Designing a minibinder against a yippee-like protein from tea

How does a small helical protein hold on to a patch that is greasy in the middle and charged at the rim? Nonpolar side chains need covering, while charged ones need either water or a partner. This is the problem posed by our target, protein yippee-like At3g55890 from Camellia sinensis. All structures and outcomes here come from computation, not from experiment.

The target sequence is: MWDGREMLYPDTLMVTFNQTTAAHFFLCCQCSTLLVLVKDLMHLIPDIMINAGIFQNVVNVDVAGEAHYRAEDANVVTDVNCKGCRKLLGWKFVFVPVQTKEVQTGRFLLHLKKLLRWDINDEPVENA

Our starting binder has 63 residues: MSEKELGAAIAEIIKKVVYKKNFKGREELKSELVLYLFKKYRKKPLTYEELEELAFEWVDERQ

Computed backbone of the complex, before any changes:
């Protein structure tokens, strides 16, 4: 039996039925392209000079191909750019030989200064 | 082998190289060896023994 709540309110997304009331997103700070949900932030890197998070389920990015793979701390990584504006956002962990709870193959390191937080229920008024 | 098995194999090989070649403290070279072995495996699936041989050859060239 399908839950009918997506048909009851003509709002853009069904998040408003939730006790949490809104989905939160990270957007590209330059072009506002949707990149990843706040809930998919797995770990904040504690070094304030790096100021980055490790995320899963990142979308709307271009991941550089095998010719651009490089090593970082015994992991294979590659650059990740915003698909909308090409801004360099961080890197993807292409291969992590010794995985931890935080650092796993397929996750992304994104620099927090390159992201904006956005609530789905907020009306965007000033980026135009 | 699976990507998880490849990760474990490479990690074990790195430990052997560090011990047998006195490679301790060469973290940049360890990272580059991981990349080298990963790229070799992507071109052609290799056995553990073939990866190990490549690793020791790579290290010997950089001693």
């Amino acid at each position: 039996m399908w839950d009918g709540r997506e048909m009851l309110y003509p709002d853009t997304l069904m998040v408003t039925f939730n006790q949490t009331t809104a989905a939160h997103f990270f957007l590209c700070c330059q072009c506002s392209t949707l990149l990843v949900l706040v809930k998919d932030l797995m770990h904040l890197i504690p070094d304030i000079m790096i100021n980055a998070g490790i995320f899963q389920n990142v979308v709307n990015v271009d991941v550089a191909g095998e010719a651009h793979y490089r090593a970082e701390d015994a992991n294979v990584v590659t650059d990740v750019n915003c698909k909308g504006c090409r801004k360099l956002l961080g890197w993807k962990f292409v291969f992590v030989p010794v995985q931890t709870k935080e650092v796993q193959t397929g996750r992304f390191l994104l620099h927090l200064k390159k992201l904006l937080r956005w609530d789905i229920n907020d009306e965007p008024v000033e980026n135009a | 082998m699976s990507e998880k098995e490849l990760g474990a194999a490479i990690a074990e090989i790195i430990k052997k190289v560090v011990y047998k070649k006195n490679f301790k403290g060469r973290e940049e070279l360890k990272s580059e060896l991981v990349l080298y072995l990963f790229k070799k495996y992507r071109k052609k699936p290799l056995t553990y023994e073939e990866l190990e041989e490549l690793a020791f050859e790579w290290v010997d060239e950089r001693q």

From the binder's first helix, Glu3, Leu6 and Ile10 gather around target Phe95. From its second, Val34, Leu35 and Phe38 cover a patch that includes target Tyr69, Val76 and Phe95. Binder Ser31 hydrogen-bonds to the backbone of target Ala74, and binder Arg42 forms a salt bridge with target Glu66. Each candidate is made from, and compared with, the best design so far, which we call the parent. Replacements are always in the binder.

We begin with phenylalanine in place of Trp58, a third-helix residue with no lasting target contact. This candidate is a better predicted binder and becomes the parent. Phenylalanine makes no lasting contact either, so the interface does not explain the gain.

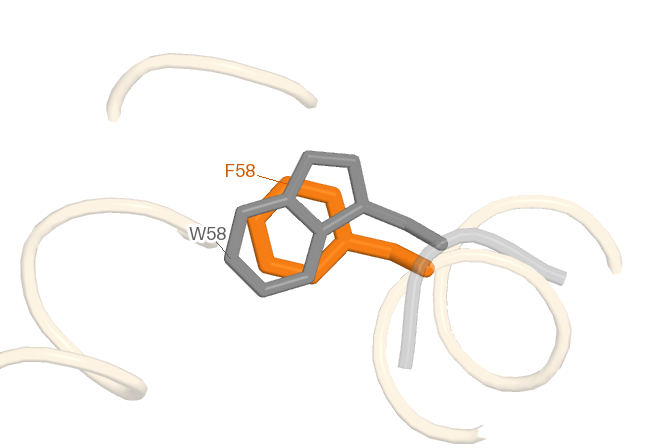
Phenylalanine (orange) in place of Trp58 (gray), with no target residue, otherwise shown in blue, near enough to draw. Each close-up shows one of several predicted models, with close polar atoms joined by dashes; a bond that most other predictions lack is treated as absent in the text.

Next we put alanine in place of Gly7, aspartate in place of Asn22 and arginine in place of Phe56. Only the glycine, in the first helix, reaches the target, grazing Phe95 and Pro97. The predicted effect is negative. Alanine now rests against both, but we cannot yet say which replacement is costly.

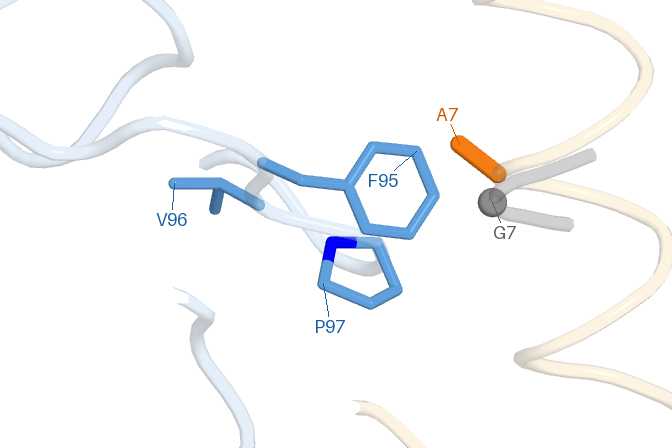
Alanine in place of Gly7, with target Phe95, Val96 and Pro97.

Now take tyrosine in place of Leu6 and glutamate in place of Leu35. The first leucine touches target Phe95, the second target Tyr69, Arg70, Ala71 and Val76. The calculation strongly disfavors this candidate and finds no reliable bound arrangement. Burying a carboxylate where leucine sat is probably expensive, though the bulkier tyrosine may contribute.

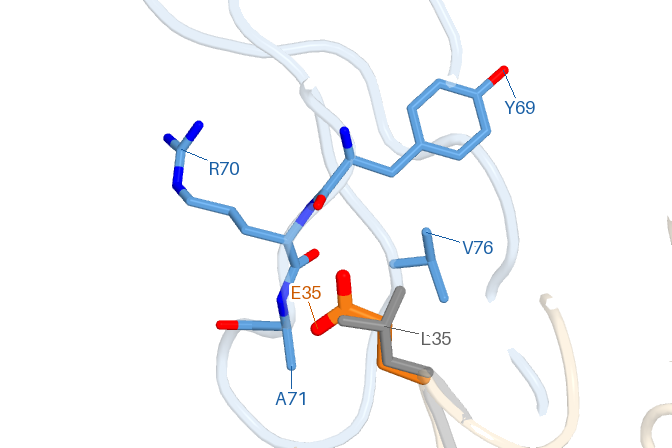
Glutamate in place of Leu35, overlaid on the parent's pose, with target Tyr69, Arg70, Ala71 and Val76.

Along the second helix, we try lysine in place of Glu27, glutamine in place of Glu32 and lysine in place of Arg42. Glu27 has no stable target partner, Glu32 brushes target Ala71, and Arg42 pairs with target Glu66. We get a much poorer predicted binder. Contacts at the first two positions are unchanged, but Lys42 hardly reaches the target glutamate, making the lost salt bridge a plausible cause.

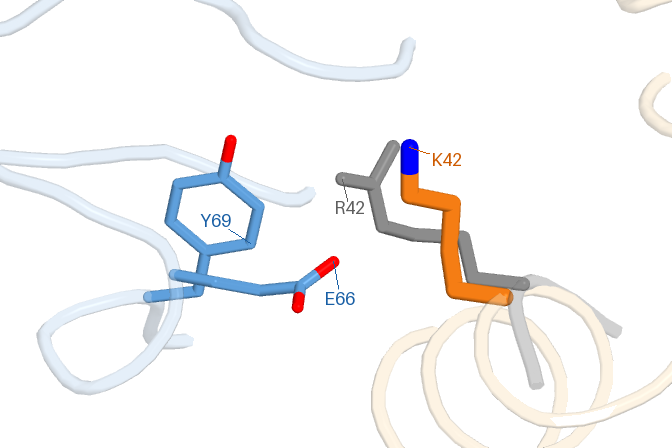
Lysine in place of Arg42, with target Glu66 and Tyr69.

Consider aspartate in place of Glu3, which leans on target Phe95, together with tyrosine in place of Phe38, which covers target Tyr69, Val76, Val94 and Phe95. The pair is predicted to be harmful. The shorter aspartate nearly loses its contact, while tyrosine keeps the same neighbors. The cost could be lost packing, a hydroxyl in nonpolar surroundings, or both.

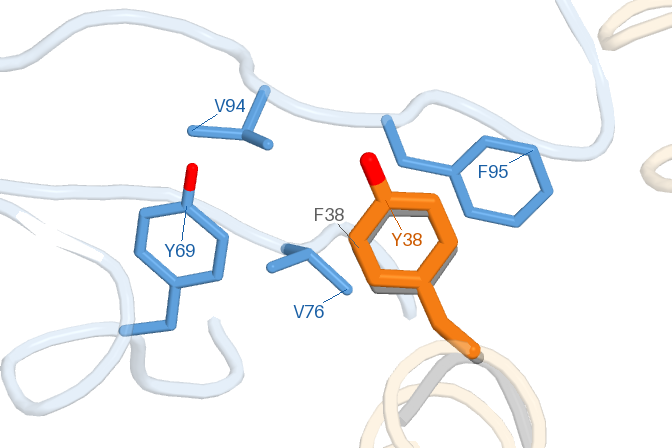
Tyrosine in place of Phe38, with target Tyr69, Val76, Val94 and Phe95.

Another candidate combines alanine in place of Gly7, beside target Phe95 and Pro97, with lysine in place of Arg42, the partner of target Glu66. It is disfavored by the calculation. Alanine again makes closer contact, and this time lysine keeps the salt bridge, so a broken ion pair cannot explain this loss.

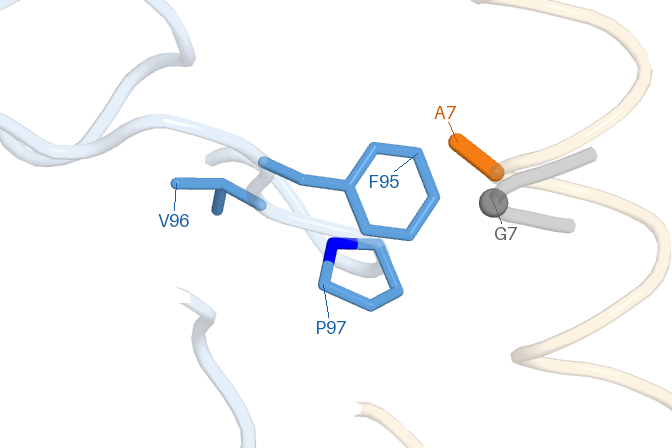
Alanine in place of Gly7, beside target Phe95, Val96 and Pro97.

What about alanine in place of Gly7 alone, where glycine just skims target Phe95 and Pro97? This is a poorer predicted binder. The new methyl presses on both residues, so more contact need not mean a better fit. Perhaps glycine lets the helix settle more comfortably against the target. This replacement could account for the losses in both earlier candidates that carry it.

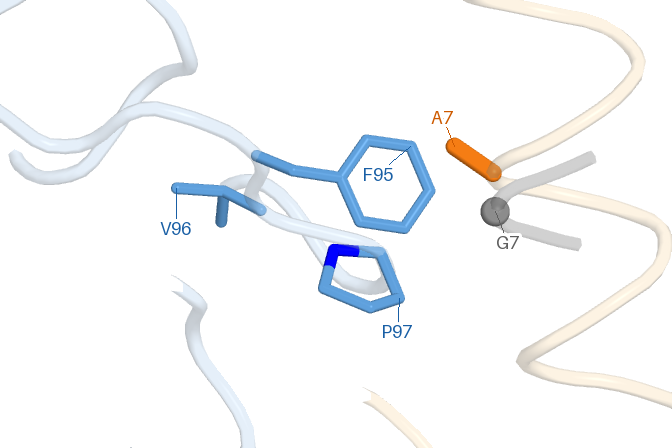
Alanine in place of Gly7, facing target Phe95, Val96 and Pro97.

We turn to phenylalanine in place of Glu32, which lightly touches target Ala71. Here the predicted effect is negative. The ring finds no stable contact, and presumably leaves a greasy group exposed where a polar one was comfortable.

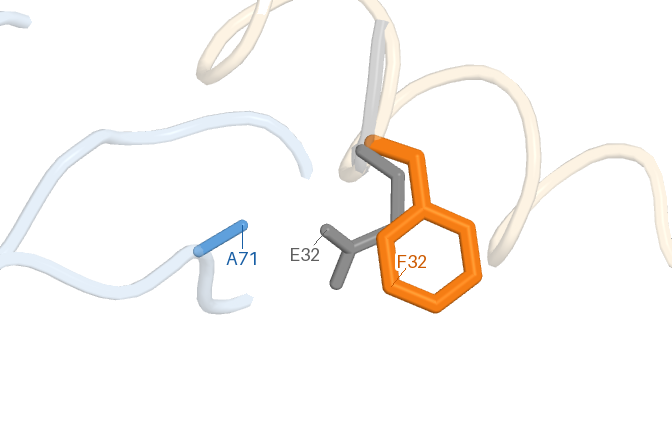
Phenylalanine in place of Glu32, with target Ala71.

Then comes arginine in place of Phe56, a third-helix residue that does not engage the target. It is predicted to be harmless but no real help, so we keep the parent. Arginine also stays off the interface, which fits the lack of change.

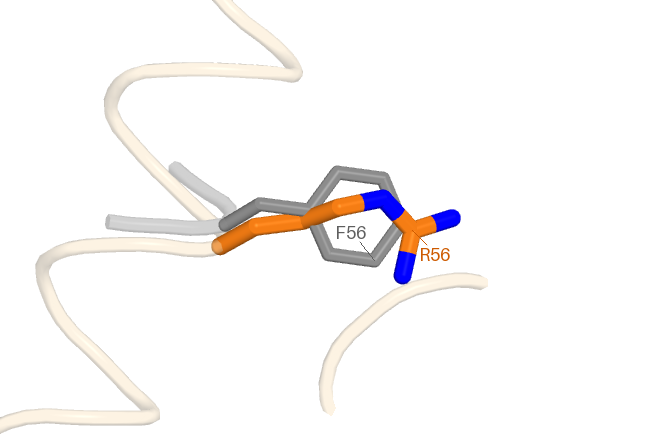
Arginine in place of Phe56, with no target residue near enough to draw.

Now we put phenylalanine in place of Glu3, leucine in place of Ala8 and methionine in place of Glu32. Glu3 lies against target Phe95, while the others graze target Pro97 and Ala71, respectively. This set is predicted to be very harmful. Phe3 only skims target Phe95 and Thr105, and the other contacts remain faint. The added nonpolar surface apparently finds little to bury itself against.

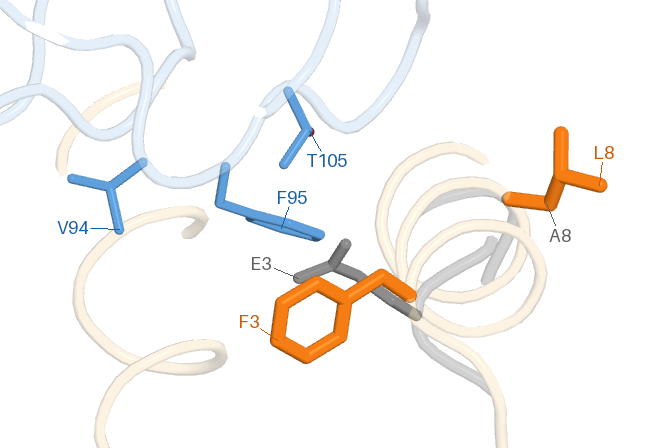
Phenylalanine in place of Glu3 and leucine in place of Ala8, with target Val94, Phe95 and Thr105.

The next candidate has proline in place of Glu27, tyrosine in place of Phe38 and lysine in place of Arg42. The first position is off the interface, the second covers the nonpolar patch, and the third pairs with target Glu66. It is a far poorer predicted binder. Tyrosine keeps its neighbors, but the salt bridge disappears, and binder Leu35 loses its packing against target Ala71. Proline may also disturb the helix, and we cannot separate these effects.

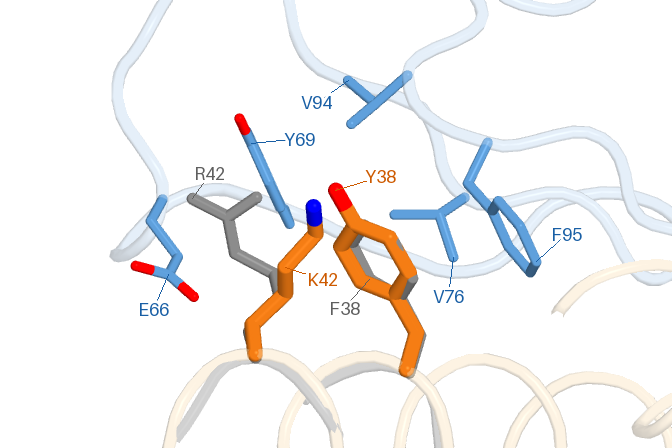
Tyrosine in place of Phe38 and lysine in place of Arg42, with target Glu66, Tyr69, Val76, Val94 and Phe95.

Suppose we use glutamate in place of Ala11, asparagine in place of Val34 and asparagine in place of Arg42. Ala11 brushes target Val98, Val34 nestles among target Ala74, Phe95 and Pro97, and Arg42 supplies the salt bridge. The predicted effect is strongly negative, and no trustworthy complex emerges. A polar amide in the greasy center and the loss of a positive charge are both reasonable suspects.

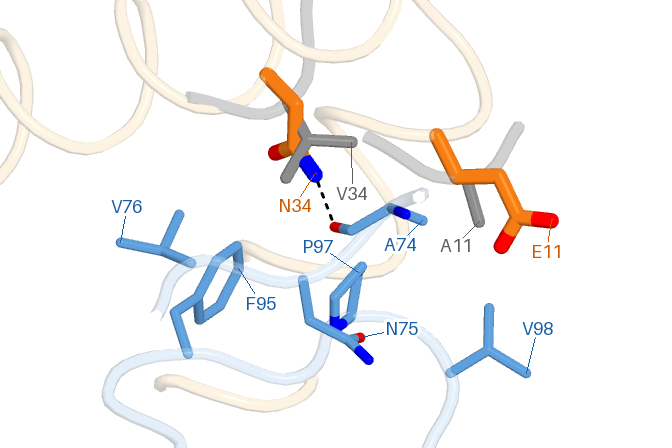
Asparagine in place of Val34 and glutamate in place of Ala11, with target residues including Ala74, Phe95, Pro97 and Val98.

We also try glutamine in place of Glu3, tyrosine in place of Lys39 and histidine in place of Arg42. Glu3 meets target Phe95, Lys39 grazes target Glu66 and Tyr69, and Arg42 pairs with that same glutamate. This candidate is heavily disfavored by the calculation, which cannot place it with confidence. Histidine, shorter and mostly uncharged, is probably a poor stand-in for arginine, although the other replacements may matter too.

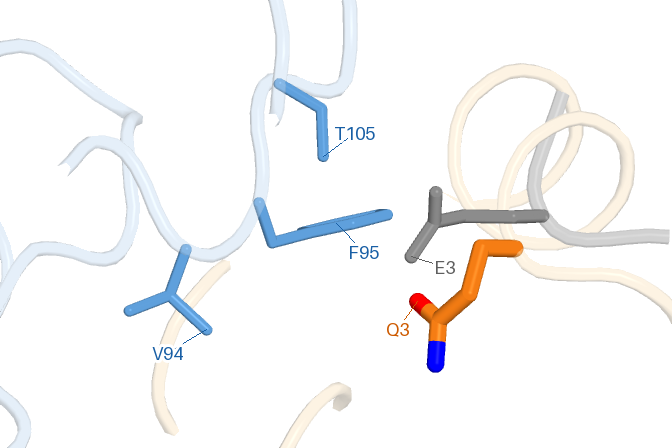
Glutamine in place of Glu3, with target Val94, Phe95 and Thr105.

Alanine in place of Gly7, near target Phe95 and Pro97, now comes with tyrosine in place of Leu46, a loop residue off the interface. The result is a much poorer predicted binder. Alanine packs as before, and tyrosine makes no lasting contact. The loss exceeds that with alanine alone, suggesting that tyrosine adds a cost the contacts do not explain.

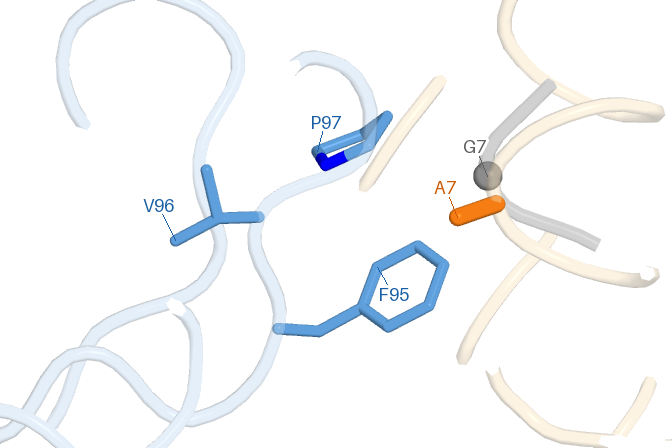
Alanine in place of Gly7, near target Phe95, Val96 and Pro97.

Now consider glutamine in place of Glu32, leucine in place of Lys39 and arginine in place of Asp60. Glu32 skims target Ala71, Lys39 skims target Glu66 and Tyr69, and Asp60, in the third helix, has no target partner. The calculation favors this candidate, and all three replacements pass into the new parent. Leucine now lies against target Glu66, while contacts at the other two positions are unchanged. Packing beside the salt bridge may help, but no candidate tests leucine alone.

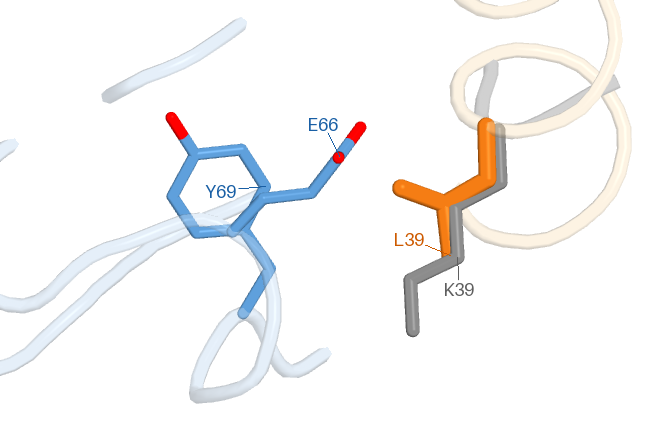
Leucine in place of Lys39, with target Glu66 and Tyr69.

On this parent we put glutamate in place of Lys4, in the first helix, and arginine in place of Lys20, in a loop. Neither lysine has a stable target contact. The pair is predicted to be helpful and is kept. Neither new residue engages the target, so direct contacts offer no explanation.

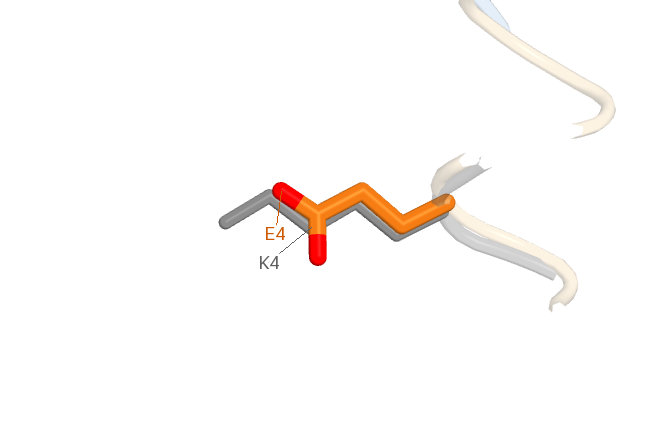
Glutamate in place of Lys4, with no target residue near enough to draw.

That candidate is the best overall, carrying Glu4, Arg20, Gln32, Leu39, Phe58 and Arg60. It is a far better predicted binder than the start, with a confidently modelled interface.

Its sequence is: MSEEELGAAIAEIIKKVVYRKNFKGREELKSQLVLYLFLKYRKKPLTYEELEELAFEFVRERQ

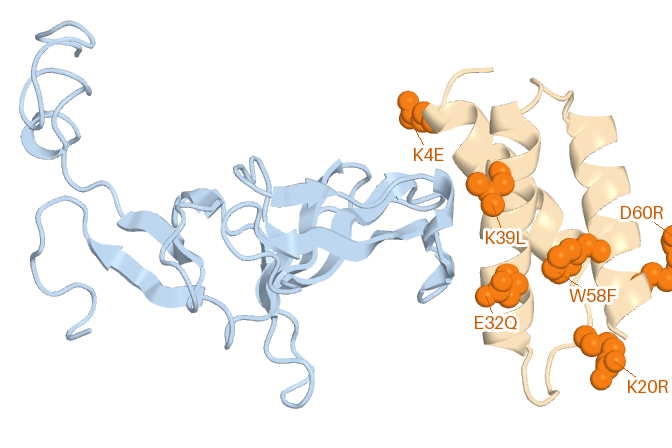
The final complex, with the target pale blue, the binder pale orange and side chains that differ from the start as orange spheres.

So what does this target want? The predictions favor a nonpolar center, with binder Leu6 and Ile10 on target Phe95, and binder Val34, Leu35 and Phe38 across the patch running from target Tyr69 to Pro97. Around it, the binder keeps a long side chain at Glu3, minimal bulk at Gly7, and the Ser31 hydrogen bond to the backbone of target Ala74. At target Glu66, the favored arrangement is a salt bridge from binder Arg42 with Leu39 packed alongside.

The predictions argue directly against alanine at binder position 7 and phenylalanine at position 32. Less directly, because the replacements come in groups, they argue against polar groups in the center, extra greasy bulk at positions 3 and 8, and giving up Arg42. They favor preserving the central contacts while exploring the rest of the binder, where predicted gains can arise without any new contact with the target.